# Mutations in an antibody Fv modelled against NagR

The target was the GntR-type helix-turn-helix domain of NagR, a transcriptional repressor from Bacillus subtilis. The site comprised two helical stretches and their adjoining loops, with both hydrophobic and polar side chains.

Target sequence: IPIYYQIMEQLKTQIKNGELQPDMPLPSEREYAEQFGISRMTVRQALSNLVNEGLLYRLKGRGTFVSKP

Starting Fv: VH: QVQLQQSGPRLVRPSQTLSLTCAISGDSVTIFNVQWSWIRQSPSRGLEWLGRTRYISKWVNDYAVSVKSRITVNPDTSRNQFTLQLNSVTPEDTALYYCARLLQILSMGSKPYFDYWGQGTLVTVSS VL: QSALTQPASVSGSPGQSITISCTGTSSDIGGNDGVNWYQQHPDKAPKVLLYEVSRRPSGVSSRFSGSKSGNTASLTISGLQAEDQADYHCSSFTDKNTIVFGGGTKLTVL

Computed backbone of the complex, before any changes:
């Protein structure tokens, strides 16, 4: 199972379960990559997919955030 | 559904090695945001964290100071499990042993918690 | 000797609120948000009630709440029910990436 899919599924689960609340900031791609030993490209793929699905949003210069329902 | 299934002997003689296995189903032992731990419980000492293993591009282990000289936690990716080895046991090591998963929430500055536990294995150290 | 201090037992009647304390150091409690609470019924593994002092995982009743003040964390159970009779354990994920537990508290529902 590809790592980017695992990241997406964990984020989706934690959003659904309320562990990640709307408008909560997420770590940067670099911070995730360093914390978990995963390539930045893999993290970027996962986060970008969830932004495209509307579960996350980006604010220019501020980072990636959990969307409101 | 994530399940942790424990196995191993329930009686160990003093000075021998206690060995327990925790088999994981519904999740991979290499999943990126968890740590795999051993915890024991006795009436006199309560719950006691013993150590953990985690996969961060390679396996990294951390152990409680009280057992650091005697403990090894070994992952086994081919069998999707991890093991506890505790050397040179004494009757003070008699306890109910749990394996557990420590889950990291994916927000900034978060701290993890144990979300799944094995069923427990009561190990008696006695001659 | 446990790293975190809890009362050995507490009791309450159905419908009442009770509070269980967990006291440690500034590194374990006062300056650390990695404080968790676990419920354990007889012959069962522990189950998480709260993490990060006061956050509830999905499926945990809002009757369970948490707070901290100084070096003491508190678990409050409101609307006490018979099924709440269990052992309660606090823990801290310390600044040295280790985990410490309290000695546990036996809750009796009268």
């Amino acid at each position: 199972i590809p790592i980017y899919y695992q990241i997406m599924e964990q984020l989706k689960t934690q959003i659904k379960n309320g562990e990640l609340q709307p408008d909560m900031p997420l770590p940067s791609e670099r911070e995730y990559a360093e914390q978990f030993g995963i390539s930045r490209m893999t993290v970027r793929q996962a986060l970008s997919n969830l932004v495209n699905e509307g579960l996350l949003y980006r604010l220019k210069g501020r980072g990636t955030f959990v969307s409101k329902p | 559904q994530v399940q942790l299934q424990q196995s191993g002997p329930r009686l160990v003689r003093p000075s021998q090695t206690l060995s327990l296995t925790c088999a994981i189903s519904g999740d991979s032992v290499t999943i990126f945001n968890v740590q795999w731990s051993w915890i024991r419980q006795s009436p006199s000492r309560g719950l006691e964290w013993l150590g953990r293993t985690r996969y961060i591009s390679k396996w990294v282990n951390d152990y409680a100071v009280s057992v650091k000289s005697r403990i090894t936690v070994n992952p086994d990716t081919s069998r999707n499990q991890f093991t506890l080895q505790l050397n040179s046991v004494t009757p003070e090591d008699t306890a109910l042993y749990y394996c557990a998963r420590l889950l990291q929430i994916l927000s900034m500055g978060s701290k993890p918690y144990f979300d799944y536990w094995g069923q427990g294995t009561l190990v008696t150290v006695s001659s | 000797q446990s790293a975190l201090t809890q009362p050995a037992s507490v009791s309450g009647s159905p419908g009442q609120s009770i509070t269980i304390s967990c006291t440690g150091t500034s590194s374990d409690i006062g300056g650390n948000d990695g404080v968790n609470w676990y419920q354990q019924h007889p012959d069962k593994a522990p189950k998480v009630l709260l993490y990060e002092v006061s956050r509830r995982p999905s499926g945990v009743s809002s009757r369970f709440s948490g707070s901290k003040s100084g070096n003491t964390a508190s678990l409050t159970i409101s609307g006490l029910q018979a099924e709440d009779q269990a052992d309660y354990h606090c823990s801290s994920f310390t600044d040295k990436n280790t985990i410490v537990f309290g000695g546990g508290t036996k809750l009796t529902v009268l």

All structures and binding effects described here were predicted by computation, and none was measured. Numbering runs sequentially along each chain, not by an antibody scheme. Binder residues are marked heavy or light, and unmarked residues belong to the target. Each design was made from, and compared with, the best so far, called the parent.

1. Heavy Met108Ala shortened a CDR-H3 residue that grazed target Pro25, Leu26, Pro27 and Glu31. For this variant, the predicted strength of binding persisted, and the parent was kept. The alanine rested against Pro27, suggesting that the long side chain was dispensable.

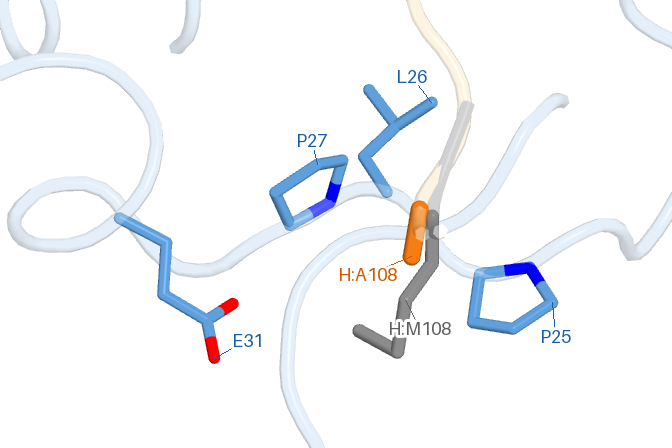
Heavy Met108Ala, with the old side chain in gray, the new in orange, and target Pro25, Leu26, Pro27 and Glu31 in blue. The close-ups each come from a single predicted structure, whose polar contacts are dashed; only those that persist from model to model count as bonds in the text.

2. Heavy Phe32Met + heavy Ile105Asn replaced a CDR-H1 ring lying against Gln6, Ile7, Gln10, Phe36 and Ile38, and a CDR-H3 residue contacting Gln14 and Glu19. Carrying both, the binder was predicted to attach far less firmly. No reliable complex emerged. Lost hydrophobic packing was a plausible cause, but the two effects could not be separated.

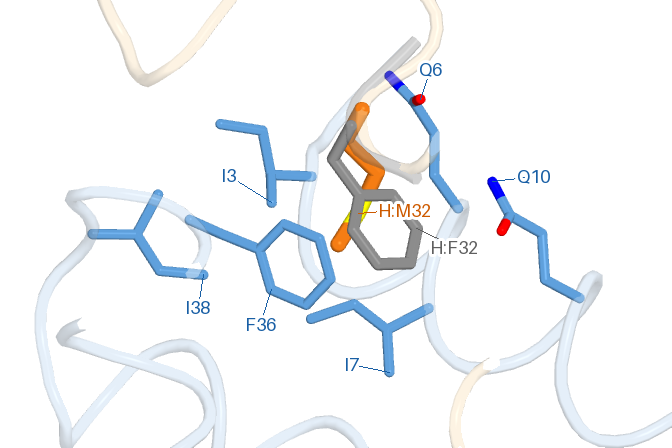
Heavy Phe32Met beside target Gln6, Ile7, Gln10, Phe36 and Ile38.

3. Light Pro57Phe altered a CDR-L2 residue with no consistent target contact. In the modelled complex, this was an affinity-reducing change. The ring only brushed Glu19, while heavy Gln104 exchanged its contacts with Gln14 and Phe36 for a hydrogen bond to Gln35, suggesting a disturbed CDR-H3.

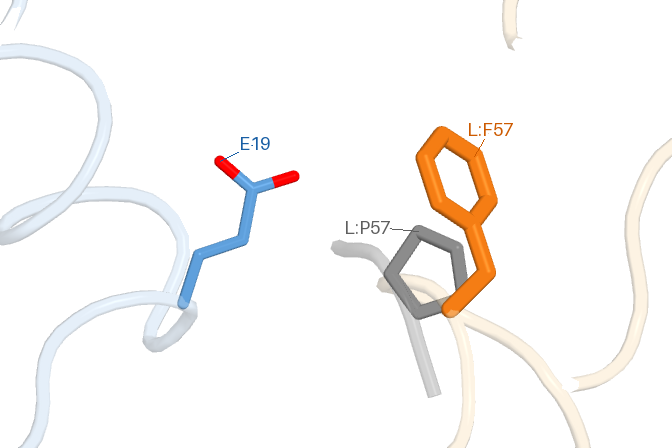
Light Pro57Phe with target Glu19.

4. Heavy Met108Phe put a ring where methionine had skimmed Pro25 to Pro27 and Glu31. The computed strength of binding probably shrank. The phenylalanine packed against Pro27 and Glu31, but hydrogen bonds from heavy Gln104 to Gln14 and heavy Tyr113 to Glu19 disappeared, perhaps because the rigid ring shifted the loop.

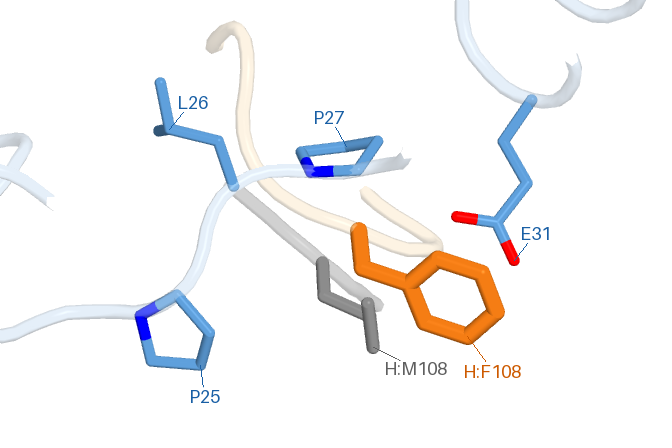
Heavy Met108Phe near target Pro25, Leu26, Pro27 and Glu31.

5. Heavy Ile56Ala + heavy Leu103His changed two loosely engaged residues, the first (CDR-H2) near Gln35, Phe36 and Gly37, the second (CDR-H3) near Gln10 and Gln14. With this pair, the binder was expected to attach less firmly. The alanine met Gly37 and the histidine grazed Gln14 and Glu19, apparently too little to offset the packing that heavy Phe32 and heavy Asn33 lost at Gln10.

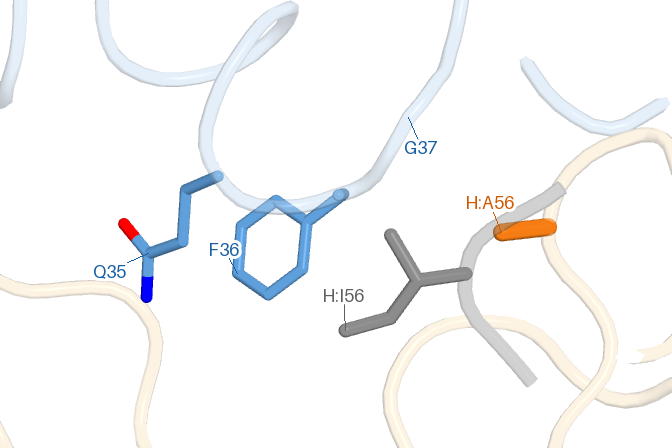
Heavy Ile56Ala beside target Gln35, Phe36 and Gly37.

6. Heavy Ser107Thr added a methyl group to a CDR-H3 residue in light contact with Leu20, Met24 and Pro27. The change was modelled as affinity-reducing. The threonine packed against Met24 and hydrogen-bonded to the Pro25 backbone, gains that did not explain the result.

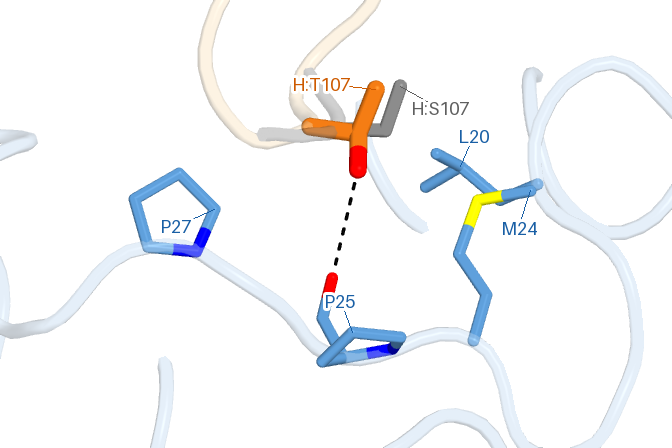
Heavy Ser107Thr with target Leu20, Met24, Pro25 and Pro27.

7. Heavy Ile56Lys + heavy Leu103Tyr replaced the isoleucine bordering Gln35 to Gly37 and the leucine bordering Gln10 and Gln14. For this variant, the predicted strength of binding grew, and it became the parent. The lysine hydrogen-bonded to the Glu34 backbone and lay against Phe36 and Gly37. The tyrosine packed against Gln14 and hydrogen-bonded to it and to Glu19. Long side chains tipped with donors plausibly reached acceptors that the aliphatic residues could not use, though neither mutation was tested alone.

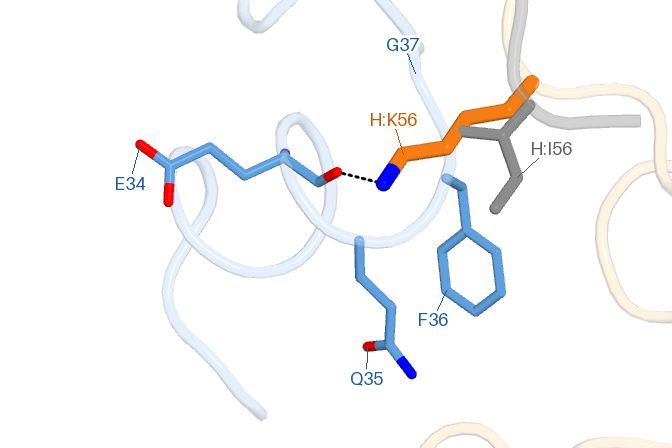
Heavy Ile56Lys near target Glu34, Gln35, Phe36 and Gly37.

8. Heavy Phe32Gln substituted an amide for the ring contacting Gln6, Ile7, Gln10, Phe36 and Ile38. Carrying it, the binder was predicted to attach much less firmly. The Fv could not be placed with confidence. As with the earlier methionine, a flexible chain probably could not cover this largely hydrophobic patch as the ring had.

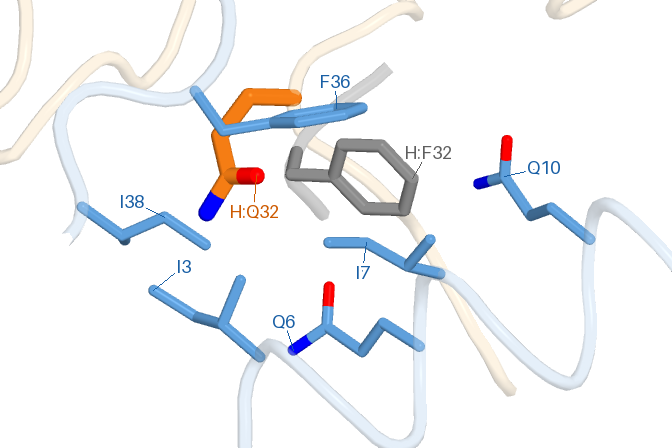
Heavy Phe32Gln beside target Gln6, Ile7, Gln10, Phe36 and Ile38.

9. Heavy Ser107Met lengthened the small residue next to Leu20, Met24 and Pro27. In the computed complex, this was a strongly affinity-reducing change. The methionine packed against Leu20 and Met24, and its backbone bonded to Gln35. However, CDR-H1 lost packing at Gln10 and heavy Lys56 lost its bond to Glu34, suggesting that the added bulk displaced the binder.

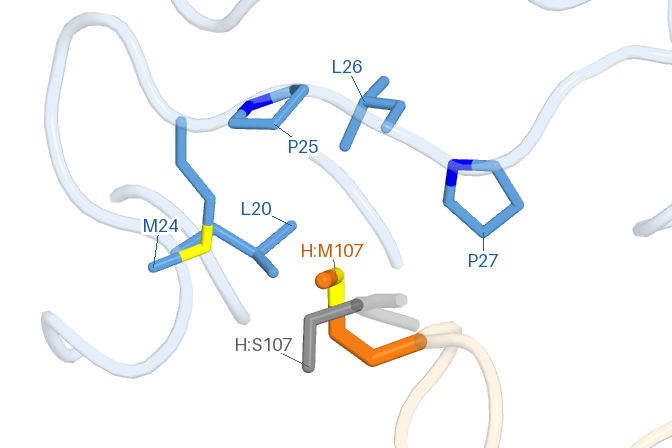
Heavy Ser107Met with target Leu20 and Met24 to Pro27.

10. Heavy Ile31Leu moved the branch point of a CDR-H1 side chain resting on Gln10. The modelled strength of binding grew, and the mutation was carried forward. The leucine only brushed Gln6 and Gln10, so the contacts did not account for the gain.

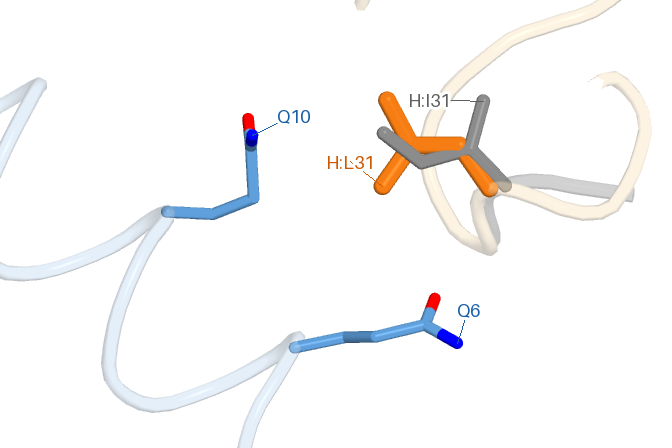
Heavy Ile31Leu near target Gln6 and Gln10.

11. Heavy Leu106Val + light Tyr51Asn shortened a CDR-H3 leucine seated among target Gln10, Leu11, Gln14, Tyr32 and Phe36, and replaced a framework tyrosine grazing Glu19. With both, the binder was expected to attach far less firmly. The valine retained packing only with Leu11 and Tyr32 and lost the backbone hydrogen bond to Tyr32, while the asparagine made no lasting contact. An underfilled pocket was a likely contributor.

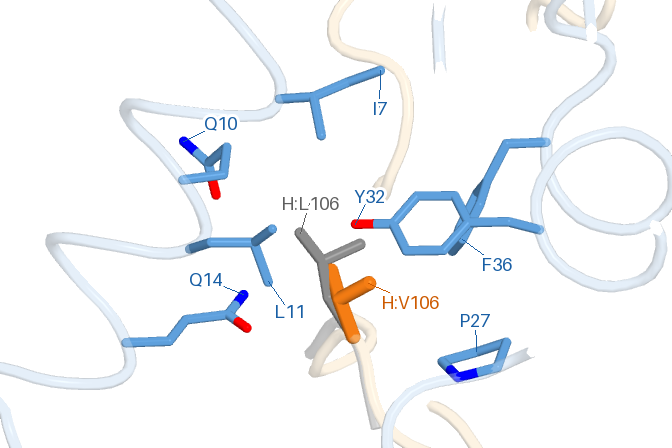
Heavy Leu106Val with target Ile7, Gln10, Leu11, Gln14, Pro27, Tyr32 and Phe36.

12. Heavy Ser107Ala removed the hydroxyl from the serine bordering Leu20, Met24 and Pro27. The change was predicted to be affinity-neutral and was not retained. The alanine made the same light contacts, implying that small size mattered more than the hydroxyl.

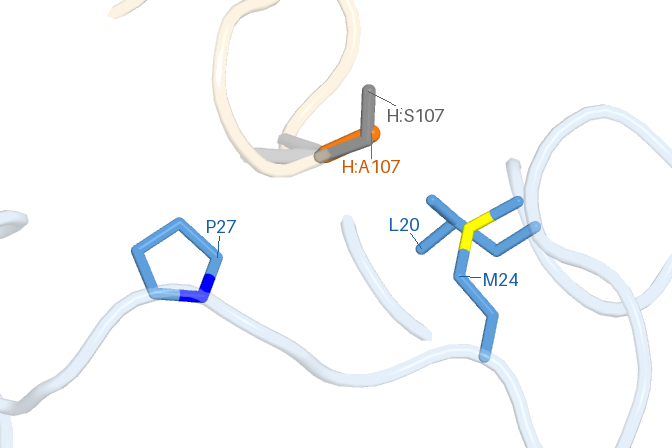
Heavy Ser107Ala beside target Leu20, Met24 and Pro27.

13. Light Arg55Lys exchanged a CDR-L2 arginine that hydrogen-bonded to the Glu19 backbone. The computed strength of binding grew slightly, making this design the parent. The lysine had no stable target contact, but heavy Lys56 gained a hydrogen bond to the Gln35 backbone, so the benefit may have been indirect.

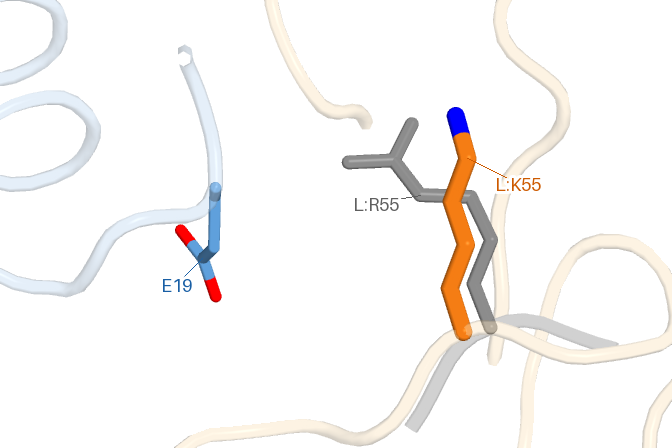
Light Arg55Lys with target Glu19.

14. Heavy Lys56Tyr + heavy Leu106Gln replaced the lysine bonded to the Glu34 and Gln35 backbones and the leucine amid target Gln10, Leu11, Gln14, Tyr32 and Phe36. Carrying the pair, the binder was predicted to attach far less firmly. No dependable binding geometry was found. A polar amide in the leucine's pocket, loss of the lysine's bonds, or both could have been responsible.

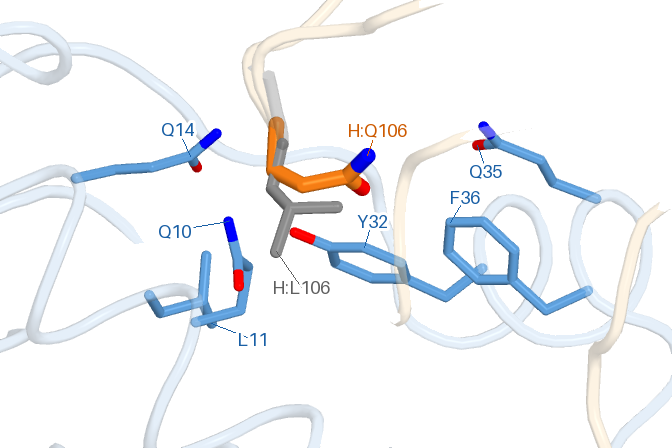
Heavy Leu106Gln near target Gln10, Leu11, Gln14, Tyr32, Gln35 and Phe36.

15. Heavy Ser107Trp + light Ser58Thr enlarged two serines, the first skimming Leu20, Met24 and Pro27, the second (CDR-L2) skimming Asn17. Together they were modelled as strongly affinity-reducing. The tryptophan spread over Leu20 and Met24 to Pro27, and the threonine stayed near Asn17, but CDR-H1 lost packing at Gln10, Phe36 and Ile38. The resemblance to design 9 suggested crowding at heavy position 107.

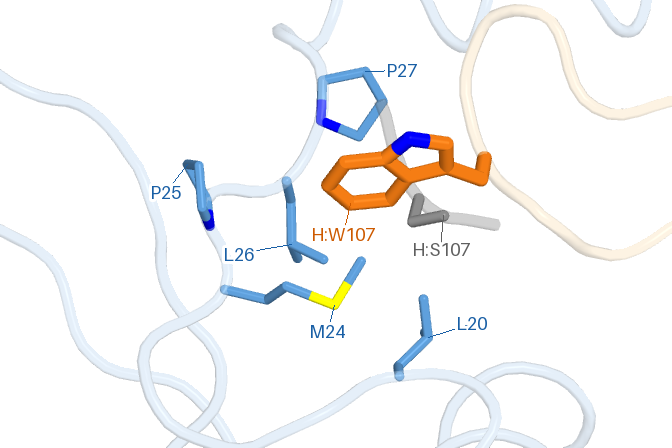
Heavy Ser107Trp beside target Leu20 and Met24 to Pro27.

16. Light Gly31Asp added a charge at a CDR-L1 position lacking regular target contact. The predicted strength of binding persisted, and the parent was unchanged. The aspartate also stayed clear of the target, presumably too distant to matter.

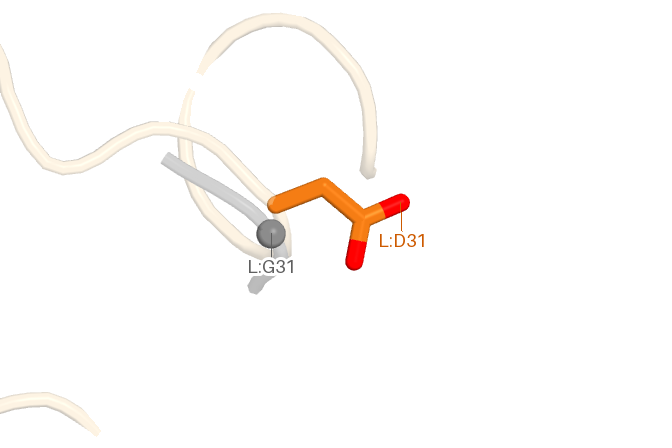
Light Gly31Asp, with no target residue near enough to show.

17. Heavy Leu31Val shortened a residue that, in the current parent, lay against Gln10. With valine, the binder was expected to attach less firmly. The new side chain only grazed Gln6 and Gln10, and hydrogen bonds from heavy Lys56 to Gln35 and heavy Gln104 to Gln14 were lost. Since isoleucine also trailed leucine, beta-branching may have suited this position poorly.

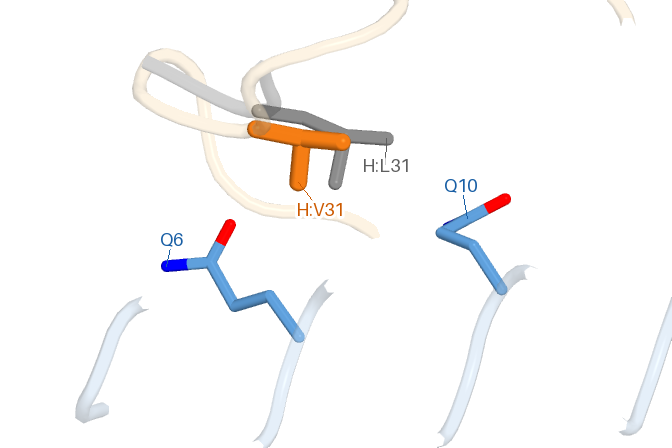
Heavy Leu31Val near target Gln6 and Gln10.

18. Heavy Leu106Val, now alone, trimmed the leucine surrounded by target Gln10, Leu11, Gln14, Tyr32 and Phe36. This was computed to be a strongly affinity-reducing change. No trustworthy complex resulted. Valine thus sufficed for a large loss without the light-chain mutation of design 11, suggesting that the pocket required leucine's reach as well as its hydrophobicity.

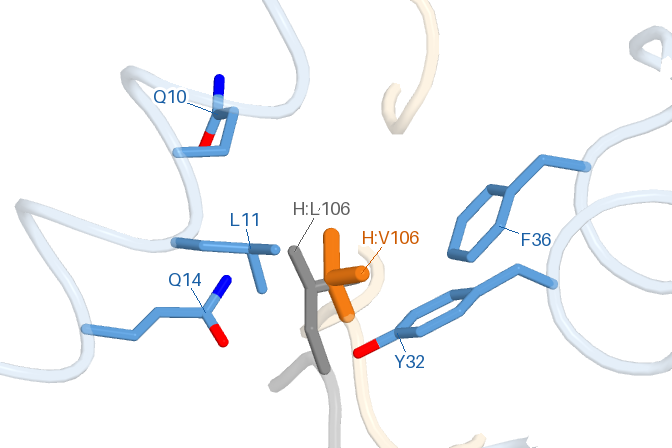
Heavy Leu106Val with target Gln10, Leu11, Gln14, Tyr32 and Phe36.

19. Heavy Ile105Arg placed a long, charged side chain where isoleucine had packed against Gln14 and Glu19. The predicted strength of binding shrank sharply. The arginine merely brushed Gln14, Glu19, Gln35 and Phe36, while CDR-H1 lost packing at Gln10 and gained contacts with Ile3 and Gln6. Compact packing apparently served better here than a charge opposite to that of Glu19.

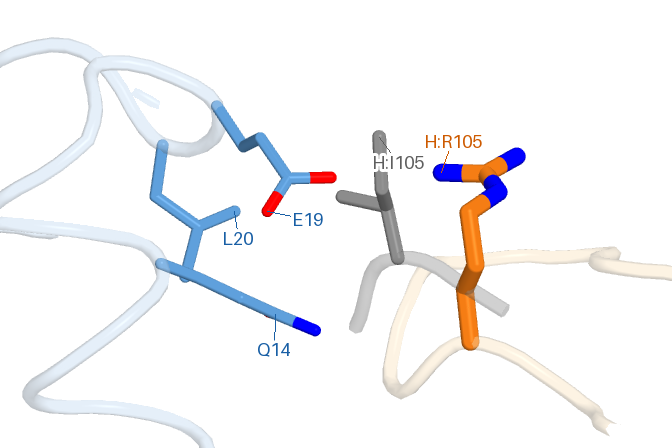
Heavy Ile105Arg beside target Gln14, Glu19 and Leu20.

The best overall was design 13, carrying heavy Ile31Leu + heavy Ile56Lys + heavy Leu103Tyr + light Arg55Lys. It was predicted to bind far better than the starting Fv, with a confidently modelled interface.

Final Fv: VH: QVQLQQSGPRLVRPSQTLSLTCAISGDSVTLFNVQWSWIRQSPSRGLEWLGRTRYKSKWVNDYAVSVKSRITVNPDTSRNQFTLQLNSVTPEDTALYYCARLYQILSMGSKPYFDYWGQGTLVTVSS VL: QSALTQPASVSGSPGQSITISCTGTSSDIGGNDGVNWYQQHPDKAPKVLLYEVSKRPSGVSSRFSGSKSGNTASLTISGLQAEDQADYHCSSFTDKNTIVFGGGTKLTVL

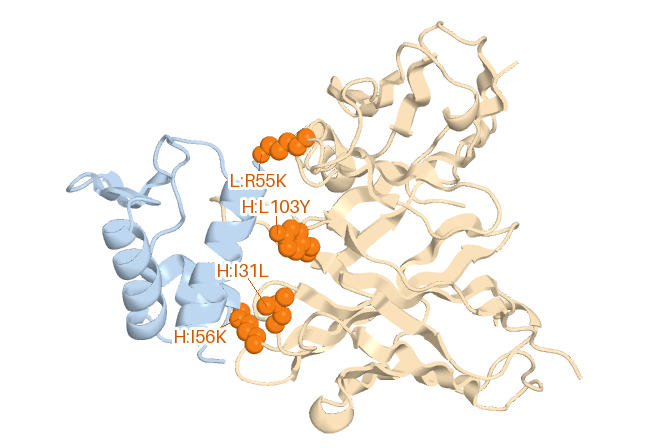
The final complex, with the target in pale blue, the binder in pale orange, and side chains differing from the start as orange spheres.

The predictions favored an interface carried by two hydrophobic anchors: heavy Phe32 against Ile7, Phe36 and Ile38, and heavy Leu106 among target Leu11, Tyr32 and Phe36. Around these, they favored leucine at heavy 31 beside Gln10 and isoleucine at heavy 105 against Gln14 and Glu19. They also favored a pair of long hydrogen-bond donors, heavy Lys56 reaching the Glu34 and Gln35 backbones and heavy Tyr103 reaching Gln14 and Glu19. The light chain contributed little direct contact, with a slight preference for lysine at light 55.

Alanine was tolerated at heavy 107 and heavy 108. The predictions disfavored shorter or polar anchors, residues larger than serine at heavy 107, arginine at heavy 105, and phenylalanine at light 57 and probably heavy 108. Extra packing from larger side chains against the target's Met24 to Pro27 loop brought no predicted benefit, and often came with lost contacts at Gln10 or Gln14.